Designing an antibody Fv against a Paenibacillus HxlR family regulator

The target was a DNA-binding HxlR family transcriptional regulator from an unclassified Paenibacillus.

Target sequence: MYCAKSQTKFEKAMAIISTRWCVLIVYQLLLGPRRFSEIESAIHISSRLLTERLKYLEHEGIVKHDWMRYSLTKKGLAMEDTIRNIENWAIN

Starting Fv, numbered sequentially along each chain: VH: QVQLLQGGAGLLKPSETLSLTCAVYGGSFGSYVYSWIRQPPGKGLEWIGEIHANGITSYNPSLESRISISVDTSKNQVFLRVRFVTAADTAVYFCSGSNIDDDPDLDPDIWGQGTMVTVSS VL: DIVMTQSPLSLPVTPGEPASISCRSSQSLVEADNRQMLVWYLQKPGQAPHLLIYLASERASGVPGRFSGSGSGTDFTLKISRVEVEDVGVYYCMQPKQLPETFGQGTKLEIK

A model of the two together, with the target as the first chain:
Amino acid sequence: MYCAKSQTKFEKAMAIISTRWCVLIVYQLLLGPRRFSEIESAIHISSRLLTERLKYLEHEGIVKHDWMRYSLTKKGLAMEDTIRNIENWAIN
Amino acid sequence: QVQLLQGGAGLLKPSETLSLTCAVYGGSFGSYVYSWIRQPPGKGLEWIGEIHANGITSYNPSLESRISISVDTSKNQVFLRVRFVTAADTAVYFCSGSNIDDDPDLDPDIWGQGTMVTVSS
Amino acid sequence: DIVMTQSPLSLPVTPGEPASISCRSSQSLVEADNRQMLVWYLQKPGQAPHLLIYLASERASGVPGRFSGSGSGTDFTLKISRVEVEDVGVYYCMQPKQLPETFGQGTKLEIK
Repeated sequence: MYCAKSQTKFEKAMAIISTRWCVLIVYQLLLGPRRFSEIESAIHISSRLLTERLKYLEHEGIVKHDWMRYSLTKKGLAMEDTIRNIENWAIN
Repeated sequence: QVQLLQGGAGLLKPSETLSLTCAVYGGSFGSYVYSWIRQPPGKGLEWIGEIHANGITSYNPSLESRISISVDTSKNQVFLRVRFVTAADTAVYFCSGSNIDDDPDLDPDIWGQGTMVTVSS
Repeated sequence: DIVMTQSPLSLPVTPGEPASISCRSSQSLVEADNRQMLVWYLQKPGQAPHLLIYLASERASGVPGRFSGSGSGTDFTLKISRVEVEDVGVYYCMQPKQLPETFGQGTKLEIK
């Protein structure tokens, strides 16, 4: 019988980073609050997939939204340095 | 409670630059996206553009070549500049804020009192 | 740009009577998550606009229950079940779904 074990903090972080589009959505929201249509057009993601990814990120406490716009939580904003370092590493 | 107080020029000649200020009182400057909206006398409302506290803007394409919106986060102020004004720019100019934090203690929708701007013909 | 068309543009009403204002958009205001991206504002004489209804049907805080919004897609309605004297002003629909944000022409509600 396999005993399920709780995810570590690192495993949770890697699940977010390895899920396609999630880092790109966060990267877009580093620009500031964005309407659904603004995110959709900027990263060329389907509406259905964007809806699913935003719900996932909200559940993880990374994204919040009011009735109009999505924005990053404090947890989401804390990813900025990590995302910038990934960007710099990939360019260099 | 968060309030918007407007200031700036009221009477201009053609080709001058319109400069308007919107001061944010009551804290929570970063909790709103700020917009400029104008209303010609006796007419409807036109969205000019918006800005977040981090300086990122979106503009109405019809005005984009002539406008700039900026913030001074140290003074909690939002600015509108409109270059090369004509009589068609005569309007009441409003600043407004849309709450992005969904905080029940913050008004979801706040508006300044409006500034009448007249461009002589 | 999404064009917002209101009717009627002028609406004289006797206090106590119902009122109804129509707003039609040139494109669907439905987001992929089924939110209806339609807003109603009231601009009382000499004042800035203030929010009445968002998401087509949700009353903003402090808005009396006699105001209601309905509709979907491209067709929306604001209803006032019994008009009061303080309801006079110009009513605007607005869409925040797609930039630029756009407003209807306004419906001026006045007392007969």

All structures and binding outcomes here were computed predictions, and none was checked by experiment.

The first variant changed VH asparagine 54 to arginine in CDR-H2, where the asparagine had hydrogen-bonded to the backbone of target Leu31. Here predicted binding rose sharply. Arg54 bonded to the backbone of target Leu30, lay against Leu31 and Leu77, and formed a salt bridge with Glu80. Its reach and positive charge probably suited this greasy patch with an acid beside it. This became the parent sequence.

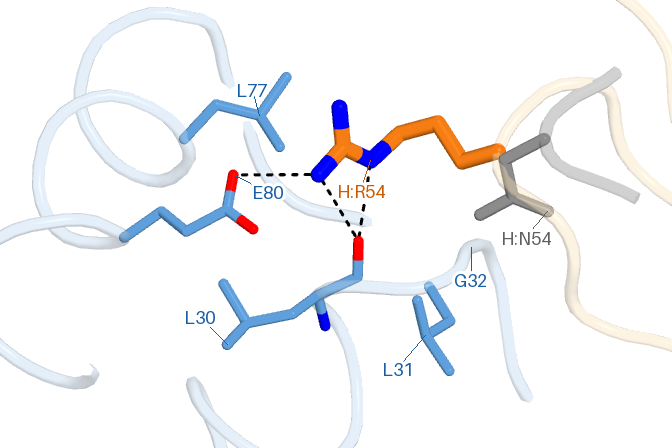
VH asparagine 54 (gray) to arginine (orange), with target Leu30, Leu31, Leu77 and Glu80 in blue. Here and below, any dashes link polar atoms that lie close in one sampled model; some don't hold up in repeat predictions, and the text doesn't count them.

Next came VH valine 33 to leucine in CDR-H1 and VL tyrosine 54 to arginine in the framework. The valine had touched target Pro33 and Arg69, and the tyrosine target Trp67. Predicted affinity fell steeply. The complex could not be modelled reliably, so no contacts were available to explain the loss.

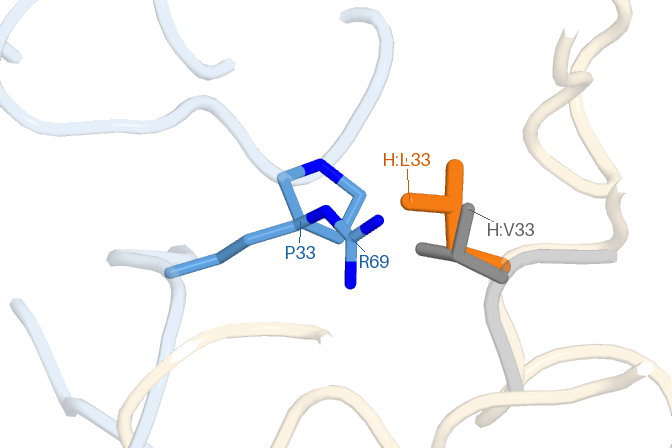
VH valine 33 to leucine, overlaid on the parent's pose, with target Pro33 and Arg69.

VH arginine 54 to phenylalanine replaced the side chain spanning target Leu30, Leu31, Leu77 and Glu80. The prediction was a much worse binder. The ring found no stable contact, suggesting that hydrophobic bulk could not substitute for arginine's charge and hydrogen bonding.

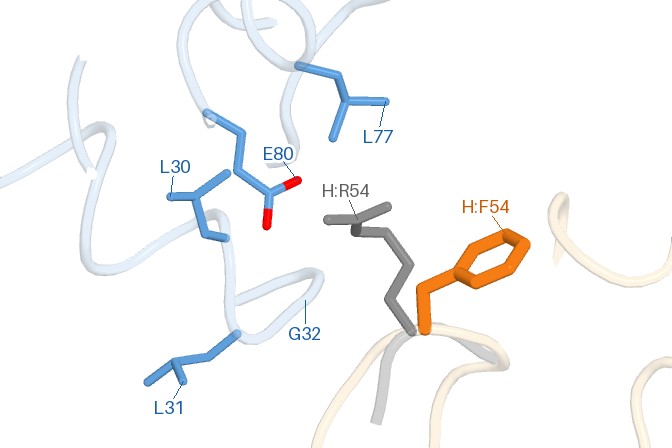
VH arginine 54 to phenylalanine, near target Leu30, Leu31, Leu77 and Glu80.

VL aspartate 33 to glutamate in CDR-L1 was paired with VL leucine 99 to valine in CDR-L3. The aspartate had hydrogen-bonded to target Tyr70, and the leucine had rested against target Arg35 and Glu38. With both applied, modelled binding went up. Glu33 reached target Lys55, despite nearing the like-charged Glu58, and Val99 stayed against target Glu38. VL Arg35 now bonded to target Tyr70, and VL Glu101 paired with target Arg69. This rearrangement may have supplied the gain, and both changes entered the parent sequence.

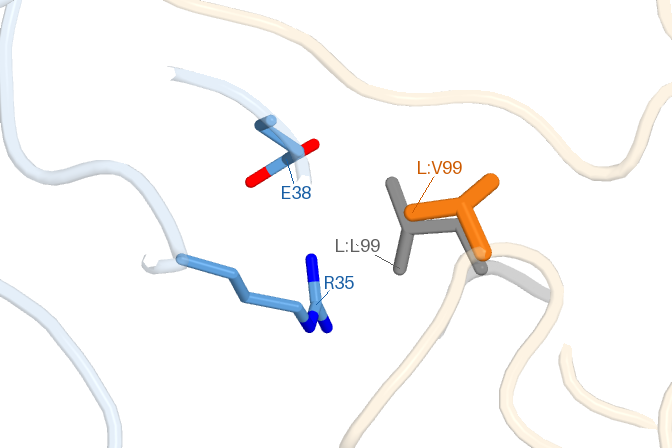
VL leucine 99 to valine, beside target Arg35 and Glu38.

VH valine 33 to alanine and VL tyrosine 54 to leucine revisited the valine on target Pro33 and Arg69 and the tyrosine on target Trp67. Binding was expected to be far poorer. Ala33 only grazed its partners, while Leu54 still met the tryptophan. Either the thinner packing or the missing aromatic ring could have been responsible.

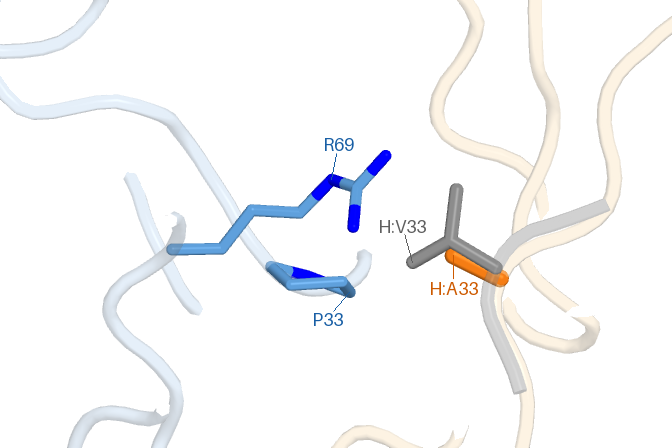
VH valine 33 to alanine, beside target Pro33 and Arg69.

Another variant combined VH isoleucine 56 to threonine in CDR-H2 with VH aspartate 101 to asparagine in CDR-H3. The isoleucine had covered target Leu31, Gly32 and Arg34, and the aspartate had formed a salt bridge with target Lys64. Here predicted binding held steady, and neither change was kept. Thr56 retained a backbone bond to target Leu31 and hydrogen-bonded to Arg34, while Asn101 bonded to target Lys64. The new bonds perhaps offset what was lost.

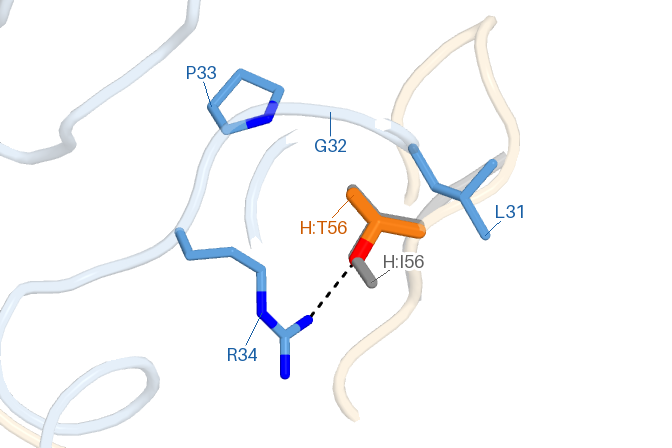
VH isoleucine 56 to threonine, along target Leu31 to Arg34.

VH arginine 54 to asparagine came with VL methionine 37 to isoleucine in CDR-L1. The arginine had occupied the patch around target Glu80, and the methionine had touched target Met68. Computed affinity dropped heavily. Asn54 kept only a bond to the backbone of target Leu31, VH Gly55 and Ile56 lost theirs, and Ile37 merely brushed target Trp67. A loosened CDR-H2 probably contributed.

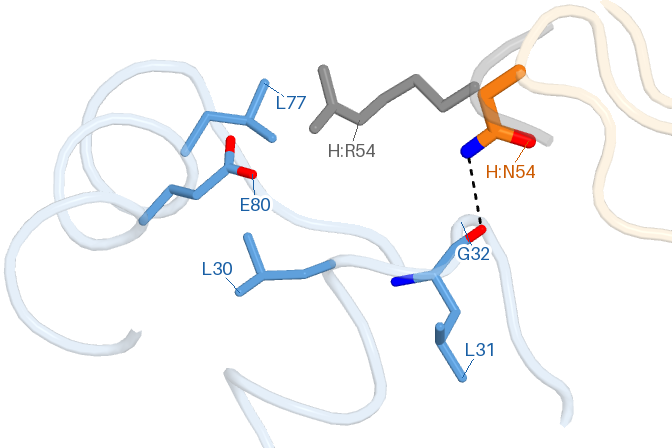
VH arginine 54 to asparagine, near target Leu30, Leu31, Leu77 and Glu80.

VH arginine 54 to lysine, at that same patch, was joined by VH isoleucine 100 to leucine, a CDR-H3 contact with target Pro33. The result was a worse predicted binder. Leu100 preserved its contact, but Lys54 touched only target Leu31, with no salt bridge. Positive charge alone apparently did not reproduce the bonding of arginine's broad guanidinium group.

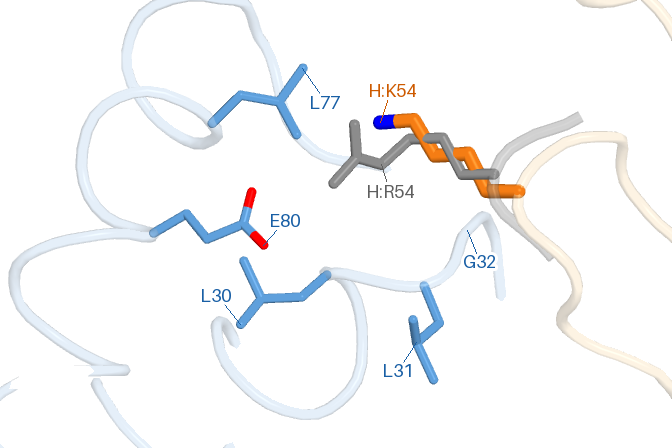
VH arginine 54 to lysine, near target Leu30, Leu31, Leu77 and Glu80.

In CDR-L1, VL glutamate 31 to leucine and VL alanine 32 to proline altered neighbors that both leaned on target Phe36. With these applied, modelled binding stayed about flat, and the parent sequence stood. Both still met the ring, and Pro32 also reached target Thr51, suggesting a tolerant part of the interface.

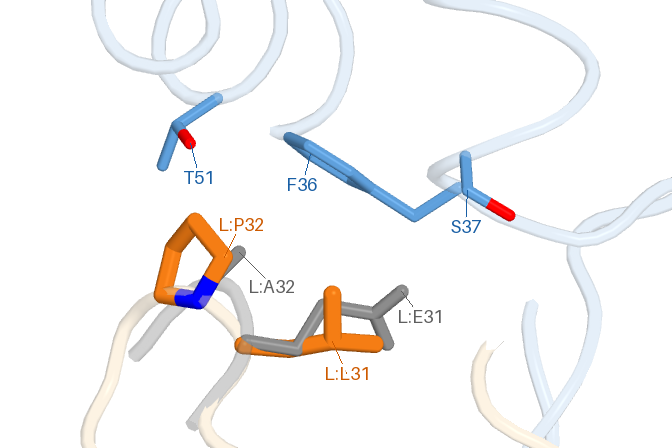
VL glutamate 31 to leucine and alanine 32 to proline, with target Phe36 and Thr51.

VH arginine 54 to asparagine was then combined with VH serine 58 to alanine, also in CDR-H2. The arginine had paired with target Glu80, and the serine had hydrogen-bonded to target Glu38. Binding was expected to be much poorer. Both interactions vanished, along with the neighboring backbone bonds to target Leu31, although Asn54 bonded there itself. The serine's share of the loss could not be separated out.

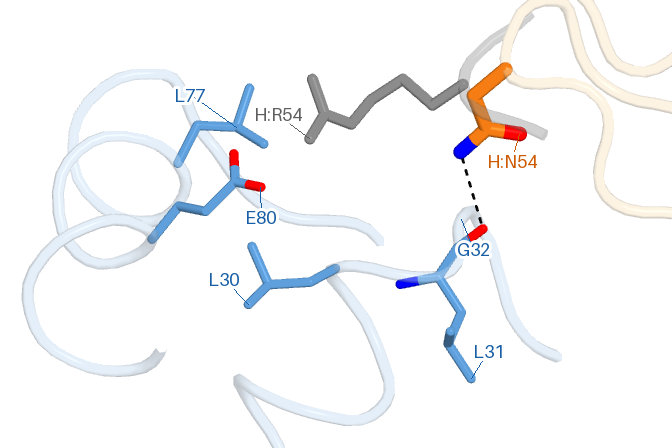
VH arginine 54 to asparagine, with target Leu30, Leu31, Leu77 and Glu80.

VH isoleucine 56 to glycine accompanied VH aspartate 102 to serine in CDR-H3. The isoleucine had lain across target Leu31, Gly32 and Arg34, whereas the aspartate had no lasting contact. Here the changes raised predicted binding. Gly56 kept the backbone bond to target Leu31, though VH Gly55 lost its own, and VH Thr57 and Ser58 gained hydrogen bonds to target Arg34. Ser102 skimmed target Asp66. Less bulk may have let the loop settle, or removing an acid may have eased repulsion. Both changes joined the parent sequence.

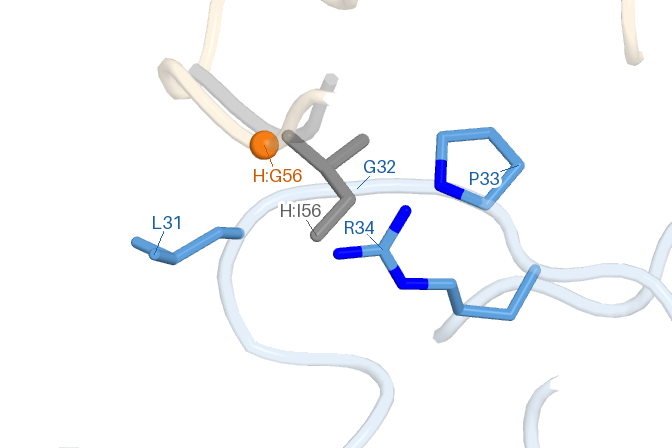
VH isoleucine 56 to glycine, along target Leu31 to Arg34.

Next were VH serine 102 to arginine and VL methionine 37 to tryptophan. The serine had hardly reached target Asp66, while the methionine sat against target Trp67 and Met68. Predicted affinity was far lower. Arg102 formed a salt bridge with target Asp66, and Trp37 covered target Asp66 through Met68, but VL Ala32, Glu33 and Leu55 lost target Phe36, Lys55 and Trp67, respectively. The larger side chains may have pushed VL out of place.

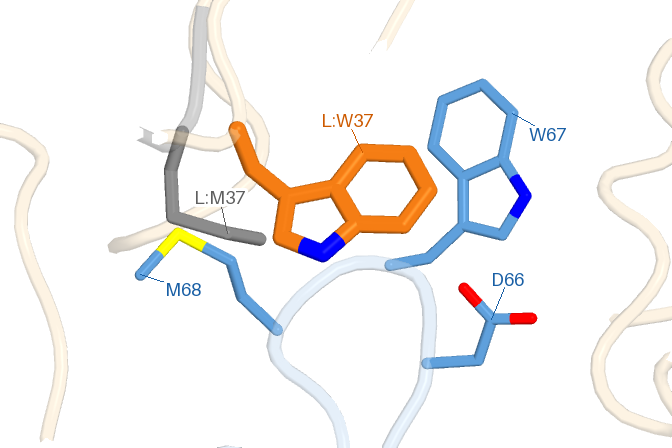
VL methionine 37 to tryptophan, with the parent overlaid on the new pose, beside target Asp66, Trp67 and Met68.

VH glutamate 50 to leucine in CDR-H2 was tried with VH asparagine 99 to lysine in CDR-H3. The glutamate had formed salt bridges with target Arg35 and Arg69, and the asparagine had grazed target Asp66. This gave a weaker binder in the prediction. Leu50 scarcely met target Arg35, and Lys99 remained peripheral, making the lost charge pairing the likelier cause.

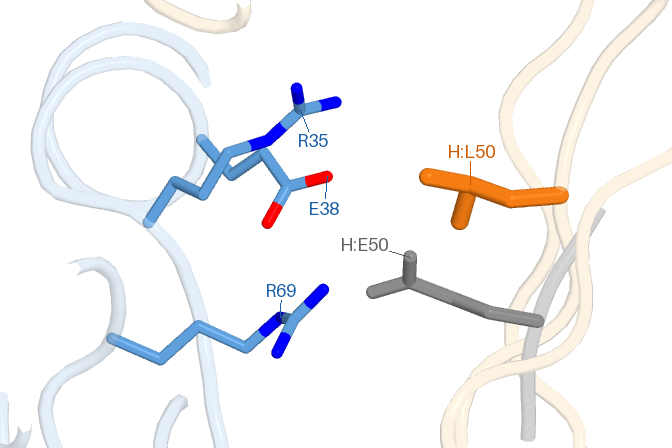
VH glutamate 50 to leucine, with target Arg35, Glu38 and Arg69.

VH arginine 54 to asparagine and VH glycine 56 to isoleucine restored two starting residues. The arginine had held the patch around target Glu80, and the glycine had bonded to the backbone of target Leu31. With both applied, computed binding went down. Asn54 bonded to that backbone and Ile56 regained its packing, but the salt bridge and the bond from VH Thr57 to target Arg34 disappeared, plausibly outweighing those contacts.

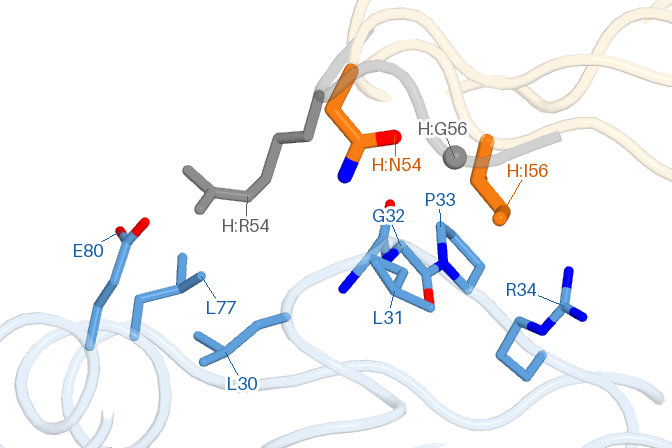
VH arginine 54 to asparagine and glycine 56 to isoleucine, with target Leu31, Arg34, Leu77 and Glu80.

VH arginine 54 to glycine, again at the Glu80 patch of the target, came with VL valine 99 to alanine, where the valine had touched target Arg35 and Glu38. Binding was expected to be poorer. Gly54 made no persistent contact and Ala99 only faint ones, so both truncations could have mattered.

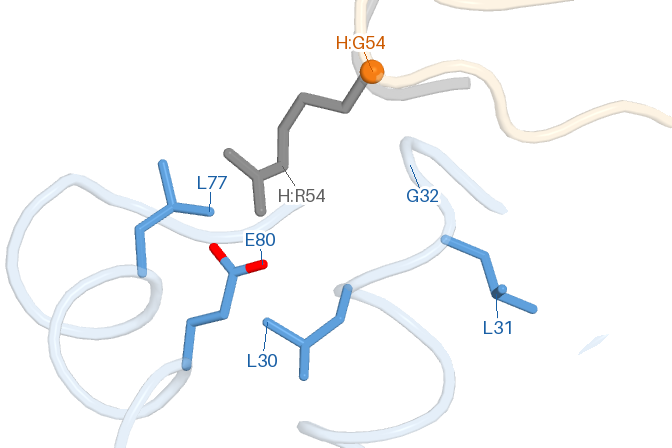
VH arginine 54 to glycine, near target Leu30, Leu31, Leu77 and Glu80.

VH valine 33 to histidine was paired with VL proline 96 to asparagine in CDR-L3. The valine had met target Pro33 and Arg69. The proline had rested on target Trp67 and Met68, its backbone bonding to target Arg35. Here the pair lowered predicted binding. His33 lost target Pro33, and Asn96 kept the packing but lost the bond, perhaps because proline's rigidity had positioned that backbone.

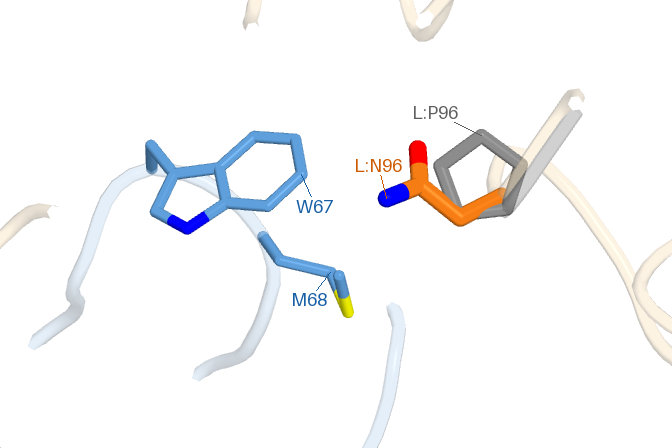
VL proline 96 to asparagine, beside target Trp67 and Met68.

VL glutamate 101 to arginine changed a CDR-L3 residue that had formed a salt bridge with target Arg35. Modelled affinity plunged. Arg101 still lay against that arginine, but now positive faced positive. With no other change present, swapping attraction for repulsion was the likely explanation.

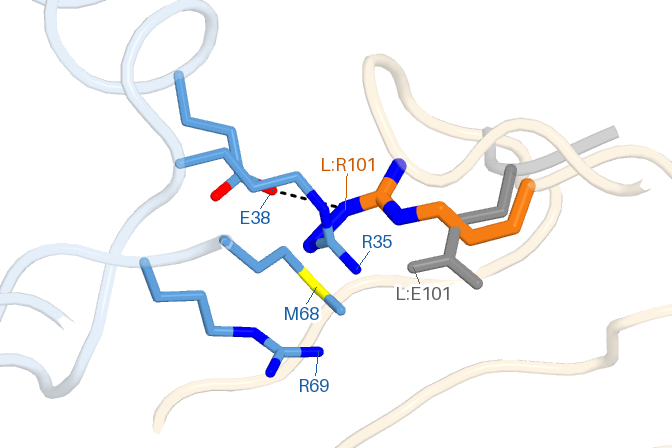
VL glutamate 101 to arginine, with target Arg35, Glu38 and Arg69.

VH glycine 56 to serine was combined with VL proline 96 to glutamate. Their backbones had bonded to target Leu31 and Arg35, respectively, and the proline had touched target Trp67 and Met68. The prediction was a worse binder. Ser56 added contacts with target Leu31 and Gly32, while Glu96 kept the packing but, like asparagine, lost the backbone bond. That hinted at a role for proline, though no variant isolated it.

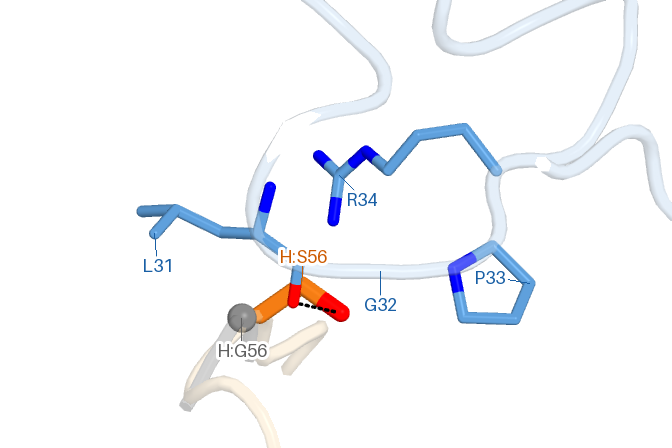
VH glycine 56 to serine, along target Leu31 to Arg34.

The best design carried VH Arg54, Gly56 and Ser102 with VL Glu33 and Val99. Its interface was modelled with confidence, and it was predicted to bind far better than the starting Fv.

Final sequence: VH: QVQLLQGGAGLLKPSETLSLTCAVYGGSFGSYVYSWIRQPPGKGLEWIGEIHARGGTSYNPSLESRISISVDTSKNQVFLRVRFVTAADTAVYFCSGSNIDSDPDLDPDIWGQGTMVTVSS VL: DIVMTQSPLSLPVTPGEPASISCRSSQSLVEAENRQMLVWYLQKPGQAPHLLIYLASERASGVPGRFSGSGSGTDFTLKISRVEVEDVGVYYCMQPKQVPETFGQGTKLEIK

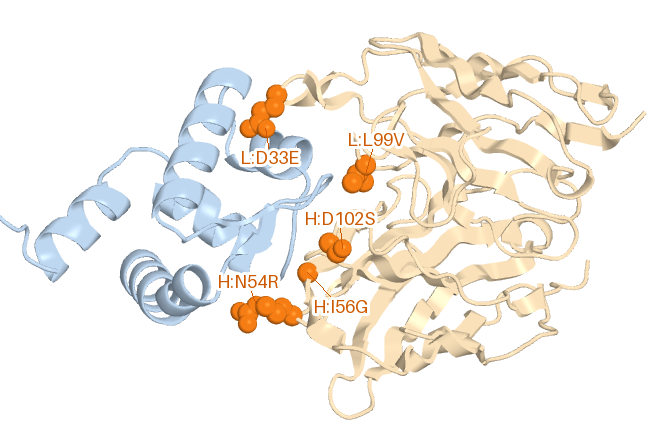
The final complex, with the target pale blue, the binder pale orange and side chains that differ from the start as orange spheres.

For this target, the predictions most clearly favored arginine at VH 54, reaching across target Leu31 and Leu77 to Glu80, and glutamate at VL 101, facing target Arg35. Paired changes gave less direct support for an acid at VH 50 near target Arg35 and Arg69, valine at VH 33 against target Pro33, and glycine at VH 56, with the adjoining loop bonding to target Arg34. Around target Trp67 and Met68, they favored keeping the hydrophobic packing of VL Met37, Tyr54 and Pro96.

The predictions argued against replacing VH Arg54, even with lysine, against placing a positive charge beside target Arg35, and against enlarging VH 102 and VL 37 together, where new contacts came at the expense of existing ones.